A valine on a surface loop marked the heart of this site, with four side chains of the starting nanobody gathered around it. It belonged to the target, an ASCH domain-containing protein from Aciduliprofundum.

The target sequence: MTRYLNFSEDFMEKIKRGEKRATLRLGVKDYKVGEEVAIRCGDKIIGKAVIKSVNYKKFKELSQEDIILDGYKKKDELKSALEKFYGKFSEDNIFTQIIFELSEVH

The starting nanobody: QVQLVESGGGLVQAGGSLRLSCAASGFTFPITVVAWYRQAPGKEREWVAAIVISSGRTRYADSVKGRFTISRDNAKNTVYLQMNSLKPEDTAVYYCNVIAEKSDIYATQYWGQGTQVTVSA

The two are predicted to dock like this:
Amino acid sequence: MTRYLNFSEDFMEKIKRGEKRATLRLGVKDYKVGEEVAIRCGDKIIGKAVIKSVNYKKFKELSQEDIILDGYKKKDELKSALEKFYGKFSEDNIFTQIIFELSEVH
Amino acid sequence: QVQLVESGGGLVQAGGSLRLSCAASGFTFPITVVAWYRQAPGKEREWVAAIVISSGRTRYADSVKGRFTISRDNAKNTVYLQMNSLKPEDTAVYYCNVIAEKSDIYATQYWGQGTQVTVSA
């Protein structure tokens, strides 16, 4: 059964262009490296991806490379984006970083 | 009203065991992940263990692997942390963290008040 990796519709173009190649999810998610997922932005399935890496990190531990992979230039922009989905969170909260690679684009 | 009730903390000798409980009630959205964090005095809070409620899959911090086991009772909306072979460095306030998902991309987290675990030499 193909699992979904869901995104806000706002990320559709960044993902299609390869600018957003990672996502941060609050808490621990059980995606597996090598798993194929359907990418869904809003109500649209825009393609498929393979999970390349699953890492557990506190927000404060994110590097500039991590921020760029997520599709942002600055850490404050990423924090504001995450707050839209999760509300205020502690710097100590664990996030699951999922790094993915598109295999099909519809 | 959302409530998280933690219990099971206390004083125990090194090598001993404790079982923590986190009972959840009053949630309007599905609970998807429950985790335990701990904070020792003067240290940053650290993640300890997590369980994905739907699958039962578990993850552990390296410092507790093989000694701690997280488990669930979905009928009671309760998650347990069995702590074996306790060491003085496990001394901390242990916090339950519950993630409830409003949708596939929106979630809210909830924290318990914490329960003290003290491991004497």

Every structure here, and every gain, loss or lack of change in binding, was estimated by computation rather than measured. Numbering runs sequentially along each chain, without an antibody scheme.

That valine was the target's Val28. Next to it, the nanobody's CDR2 loop met the target's Asp30, while CDR3 stretched from Leu26 to Asn6 and the helix carrying Phe85. Each step mutated the best design so far and was judged against it.

The first step changed alanine 50 to threonine and isoleucine 99 to leucine. Predicted binding was reduced. Both new side chains kept their target partners, Val28 and Leu26 respectively, but the nanobody's Val33 slipped off Val28 and its Ile105 off Phe85. Small changes of shape may have shifted the fit elsewhere.

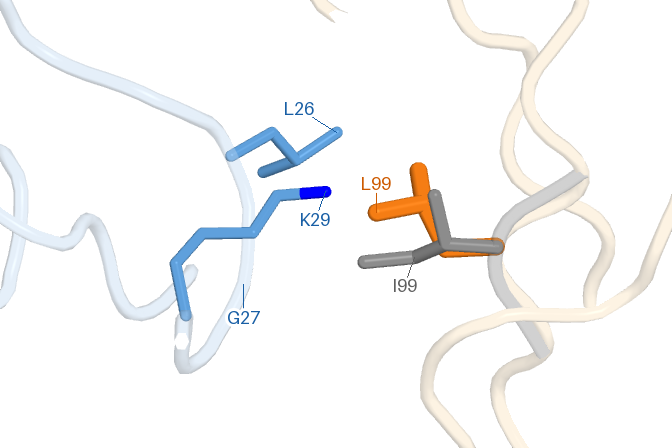
Isoleucine 99 to leucine beside the target's Leu26, Gly27 and Lys29, with the old side chain gray, the new one orange and target residues blue. Throughout, dashed lines are the polar contacts of just the one model drawn; the text counts only contacts that most of the models share.

Serine 55 to histidine and tyrosine 106 to tryptophan also reduced predicted binding. The histidine preserved a hydrogen bond to the target's Asp30, and the larger tryptophan touched Lys84 as well as Phe85. These contacts did not explain the loss.

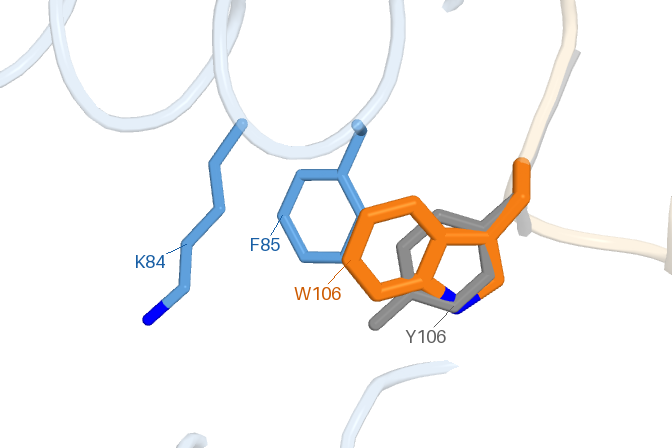
Tyrosine 106 to tryptophan, with the target's Lys84 and Phe85.

With alanine 50 to tyrosine, isoleucine 99 to glutamate and isoleucine 105 to phenylalanine, predicted binding fell sharply. No reliable binding arrangement emerged. Two bulky rings had entered places that held smaller side chains, and a charge had replaced the hydrophobic partner of the target's Leu26. Any of these could have been responsible.

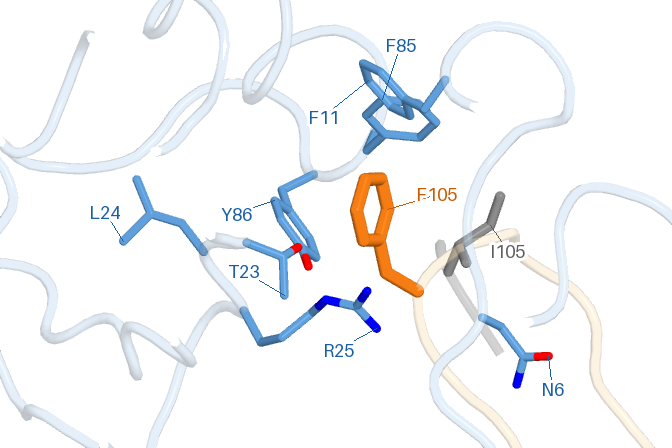
Isoleucine 105 to phenylalanine, with target residues including Asn6, Phe85 and Tyr86.

Next came arginine 57 to histidine, isoleucine 105 to valine and glutamine 109 to aspartate. Predicted binding was greatly reduced, and the nanobody's placement was again uncertain. Ile105 had touched the target's Asn6, Phe7, Ser8 and Phe85, and Gln109 had reached Leu26 and Asn93. Shorter side chains may have failed to span those gaps.

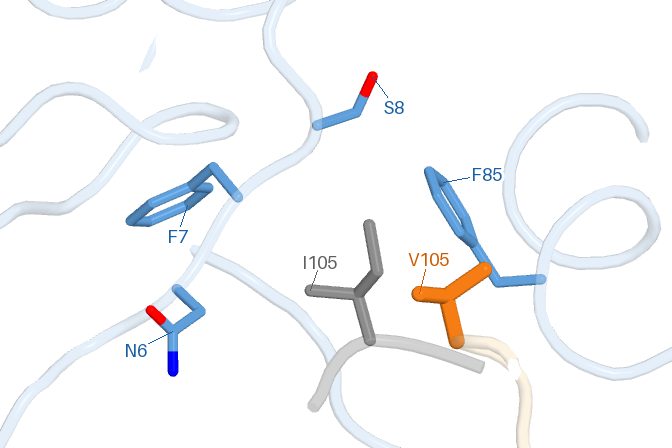
Isoleucine 105 to valine, overlaid on the earlier pose, with the target's Asn6, Phe7, Ser8 and Phe85.

Glutamate 101 to glutamine and tyrosine 106 to arginine improved predicted binding. The contacts offered little explanation: the glutamine gave up a salt bridge to the target's Lys29, the arginine lay against Phe85 as the tyrosine had, and the nanobody's Asp104 lost a hydrogen bond to Asn6. Exposed salt bridges often contribute little, since water competes for both charges. Both mutations were carried forward.

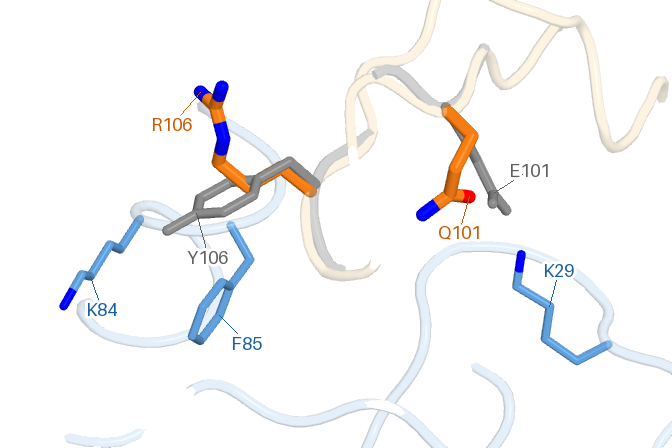
Tyrosine 106 to arginine and glutamate 101 to glutamine, with the target's Lys29, Lys84 and Phe85.

Changing valine 33 to leucine and aspartate 104 to tyrosine brought a further predicted improvement. In CDR1, the valine had touched only the target's Val28, whereas leucine covered Gly27, Val28 and Lys29. In CDR3, the tyrosine stayed against Asn6 and traded a salt bridge with Arg40 for packing against it. Broader surface contact plausibly helped, and this became the best design so far.

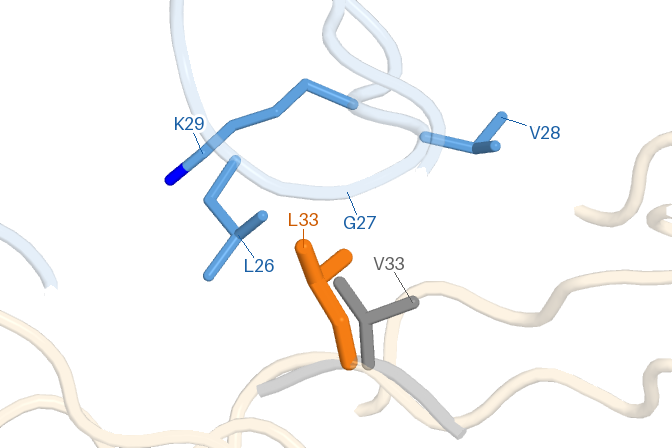
Valine 33 to leucine, with the target's Leu26, Gly27, Val28 and Lys29.

The following step combined phenylalanine 29 to glutamate, isoleucine 105 to leucine and glutamine 109 to asparagine. Predicted binding dropped. Positions 105 and 109 kept their target partners, and position 29 had no stable partner before or after. Surrounding contacts reshuffled, with the nanobody's Tyr104 leaving the target's Arg40, but no clear cause stood out.

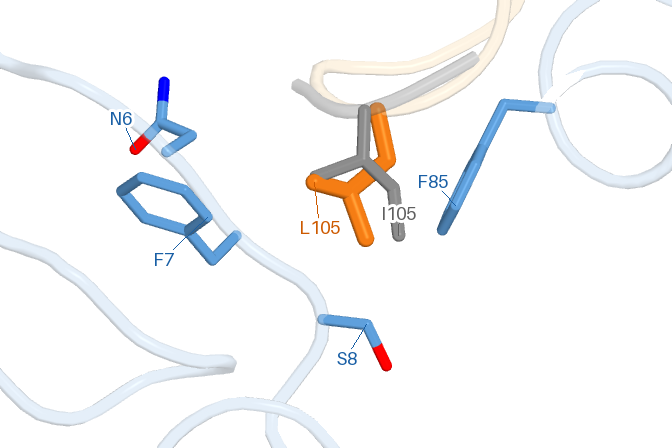
Isoleucine 105 to leucine, with the target's Asn6, Phe7, Ser8 and Phe85.

Serine 55 to asparagine, tyrosine 104 to phenylalanine and alanine 107 to methionine left predicted binding reduced. The asparagine lost the hydrogen bond to the target's Asp30, and the phenylalanine only grazed Asn6 and Arg40, suggesting that tyrosine's hydroxyl helped seat the ring. The methionine retained alanine's backbone hydrogen bond with Phe85 and its contact with Tyr86.

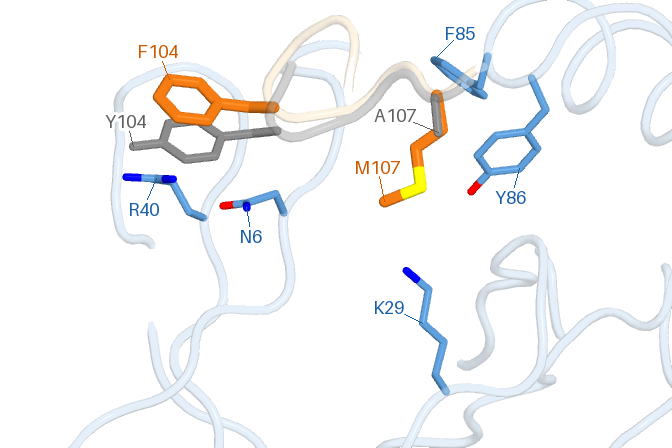
Alanine 107 to methionine and tyrosine 104 to phenylalanine, with the target's Asn6, Lys29, Arg40, Phe85 and Tyr86.

After arginine 59 to isoleucine, isoleucine 99 to phenylalanine and alanine 107 to valine, predicted binding was greatly reduced. The model could not place the nanobody convincingly. Arg59 had lain against the target's Val28 while hydrogen bonding to Tyr56, a double role that isoleucine cannot fill, though the other mutations may have contributed.

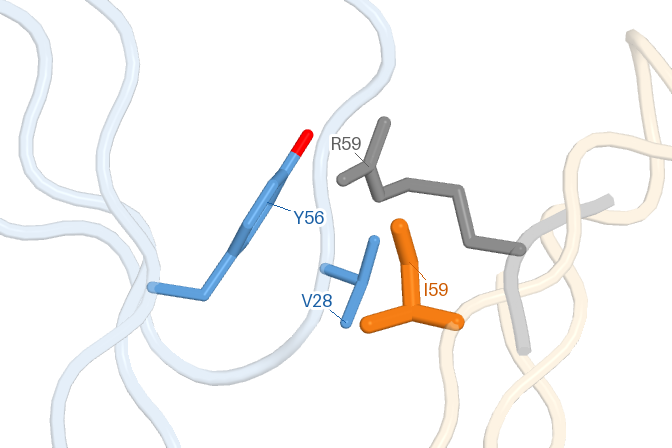
Arginine 59 to isoleucine, with the target's Val28 and Tyr56.

Leucine 33 to threonine, arginine 59 to proline and alanine 107 to lysine produced another large predicted reduction. The threonine hardly reached the target loop that leucine had covered, and the proline kept Val28 but lost Tyr56. The lysine put a positive charge near the target's Lys29, where repulsion seemed likely.

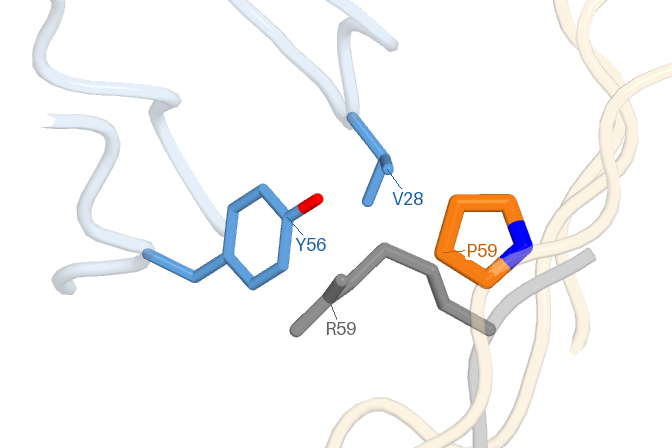
Arginine 59 to proline, with the target's Val28 and Tyr56.

Then came leucine 33 to phenylalanine, valine 52 to isoleucine and tyrosine 104 to glutamate, and predicted binding fell steeply. The isoleucine extended its contact from the target's Asp30 to Val28 and Lys29, while the phenylalanine lost Lys29. Two enlarged residues may have crowded the same loop. The glutamate hydrogen bonded to Asn6 but gave up the packing against Arg40.

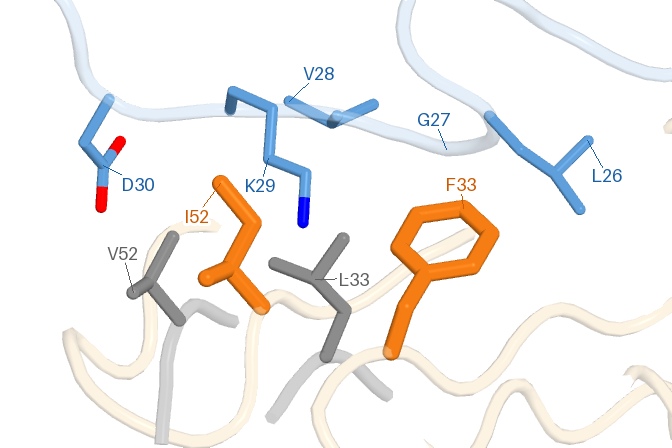
Leucine 33 to phenylalanine and valine 52 to isoleucine, with the target's Leu26 through Asp30.

Pairing leucine 33 to threonine with alanine 107 to tyrosine reduced predicted binding. The tyrosine preserved the contacts with the target's Phe85 and Tyr86, but threonine again only brushed the Val28 loop, making the shorter side chain the likelier cause. The nanobody's Tyr37 also lost its packing against the target's Ile94.

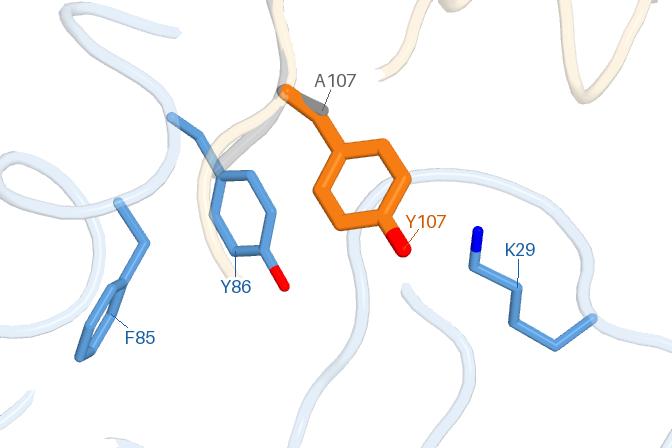
Alanine 107 to tyrosine, with the target's Lys29, Phe85 and Tyr86.

Arginine 57 to alanine, isoleucine 99 to threonine and alanine 107 to serine greatly reduced predicted binding. No dependable pose remained to inspect. Alanine could not reproduce the arginine's salt bridge to the target's Asp30, and threonine offered Leu26 less hydrophobic surface, so either might have mattered.

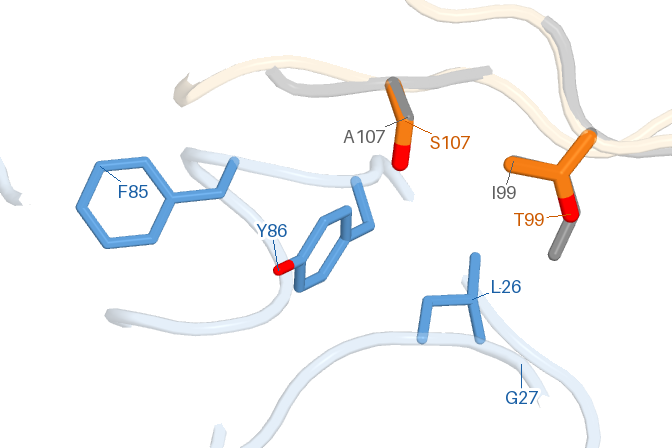
Alanine 107 to serine and isoleucine 99 to threonine, overlaid on the earlier pose, with the target's Leu26, Gly27, Phe85 and Tyr86.

With leucine 33 to tyrosine, tyrosine 104 to glutamate and glutamine 109 to asparagine, predicted binding declined. Tyr33 gained a hydrogen bond to the backbone of the target's Val28 but lost Lys29, and Glu104 again lacked contact with Arg40. Asn109 switched its hydrogen bond from the target's Asn93 to the Lys88 backbone. The new bonds apparently did not repay the lost contacts.

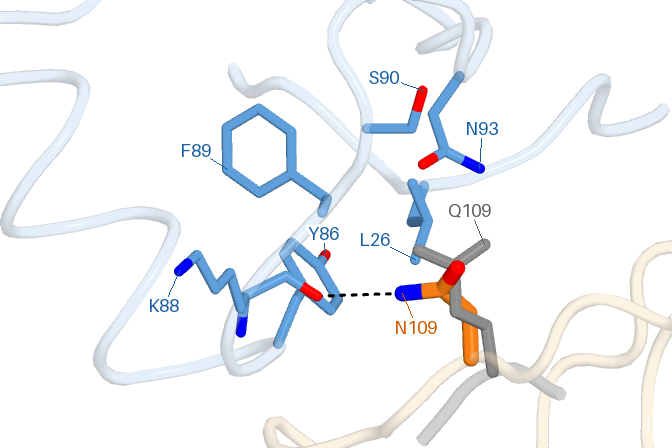
Glutamine 109 to asparagine, with target residues including Leu26, Lys88 and Asn93.

Alanine 50 to valine, arginine 59 to proline and arginine 106 to isoleucine lowered predicted binding substantially. Val50 and Pro59 still touched the target's Val28, but the link to Tyr56 vanished and Ile106 scarcely met Phe85. The nanobody's framework residue Tyr37 also let go of the target's Asn93 and Ile94, suggesting a wider loosening.

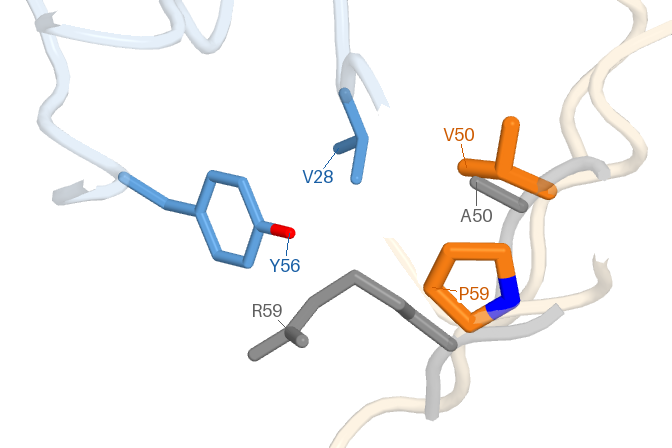
Arginine 59 to proline and alanine 50 to valine, with the target's Val28 and Tyr56.

Predicted binding under arginine 59 to methionine and isoleucine 99 to lysine was greatly reduced. The complex had no well-defined arrangement. Methionine offered much of arginine's length without its hydrogen bond donors, while lysine brought a charge to the spot facing the target's Leu26. Both were plausible liabilities.

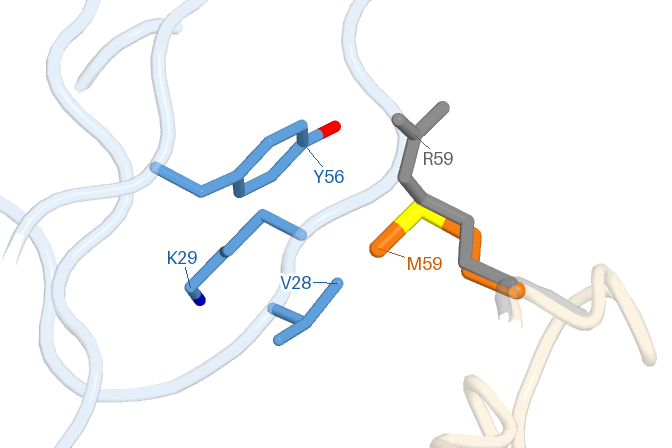
Arginine 59 to methionine, overlaid on the earlier pose, with the target's Val28, Lys29 and Tyr56.

Arginine 57 to serine, isoleucine 105 to leucine and alanine 107 to tyrosine improved predicted binding, and all three were kept. The serine replaced a salt bridge to the target's Asp30 with a hydrogen bond and removed a positive charge near Lys32, perhaps easing repulsion. Leu105 and Tyr107 held their predecessors' contacts. The nanobody's Arg59 traded packing on Tyr56 for a bond to the Asp30 backbone, and its Tyr104 moved from Arg40 to bond with the Gly42 backbone. Leu105 and Tyr107 had each appeared in a weaker combination, a reminder that a group's result does not grade its members.

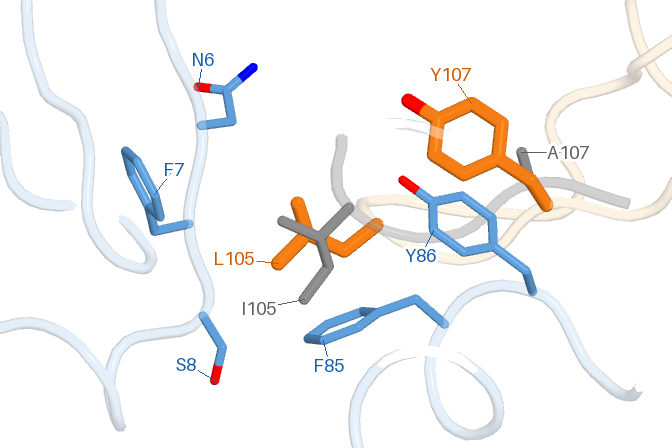
Isoleucine 105 to leucine and alanine 107 to tyrosine, with the target's Asn6, Phe7, Ser8, Phe85 and Tyr86.

Leucine 105 to threonine and glutamine 109 to serine sharply reduced predicted binding. The nanobody's position became uncertain. These short, polar side chains probably could not replace the packing against the target's Phe7, Phe85 and Leu26, or reach Asn93.

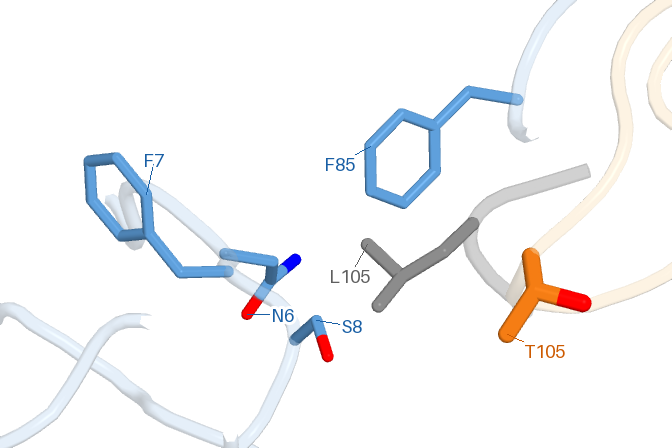
Leucine 105 to threonine, overlaid on the earlier pose, with the target's Asn6, Phe7, Ser8 and Phe85.

The best design overall therefore carried Leu33, Ser57, Gln101, Tyr104, Leu105, Arg106 and Tyr107. Its predicted binding was greatly improved over the start, with a confidently modelled interface.

The final sequence: QVQLVESGGGLVQAGGSLRLSCAASGFTFPITLVAWYRQAPGKEREWVAAIVISSGSTRYADSVKGRFTISRDNAKNTVYLQMNSLKPEDTAVYYCNVIAQKSYLRYTQYWGQGTQVTVSA

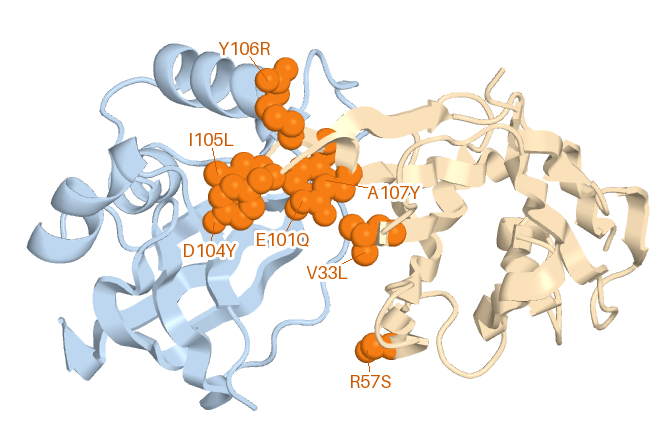
The final complex, with the target pale blue, the nanobody pale orange and side chains that differ from the start as orange spheres.

Although every mutation was tested in company, the predictions favored a consistent pattern. Around the target's Val28 loop, they favored a leucine at nanobody position 33, a small alanine at 50 and a long, hydrogen-bonding arginine at 59. Facing Asp30, they favored small hydroxyl side chains at 55 and 57. The target's Leu26 was best met by Ile99 and Gln109, its Asn6 and Gly42 by Tyr104, and the patch between Phe7 and Phe85 by leucine or isoleucine at 105. Beside the Phe85 helix, they favored arginine at 106 and accepted tyrosine at 107, whose backbone bonded to Phe85. The framework's Tyr37, Glu44, Arg45 and Trp47, never mutated, supplied the rest of the contact.

The predictions argued against replacing Arg59 or Ile99, enlarging position 50, shortening 105 or 109, using threonine or an aromatic ring at 33, and placing positive charge near the target's Lys29 or Lys32.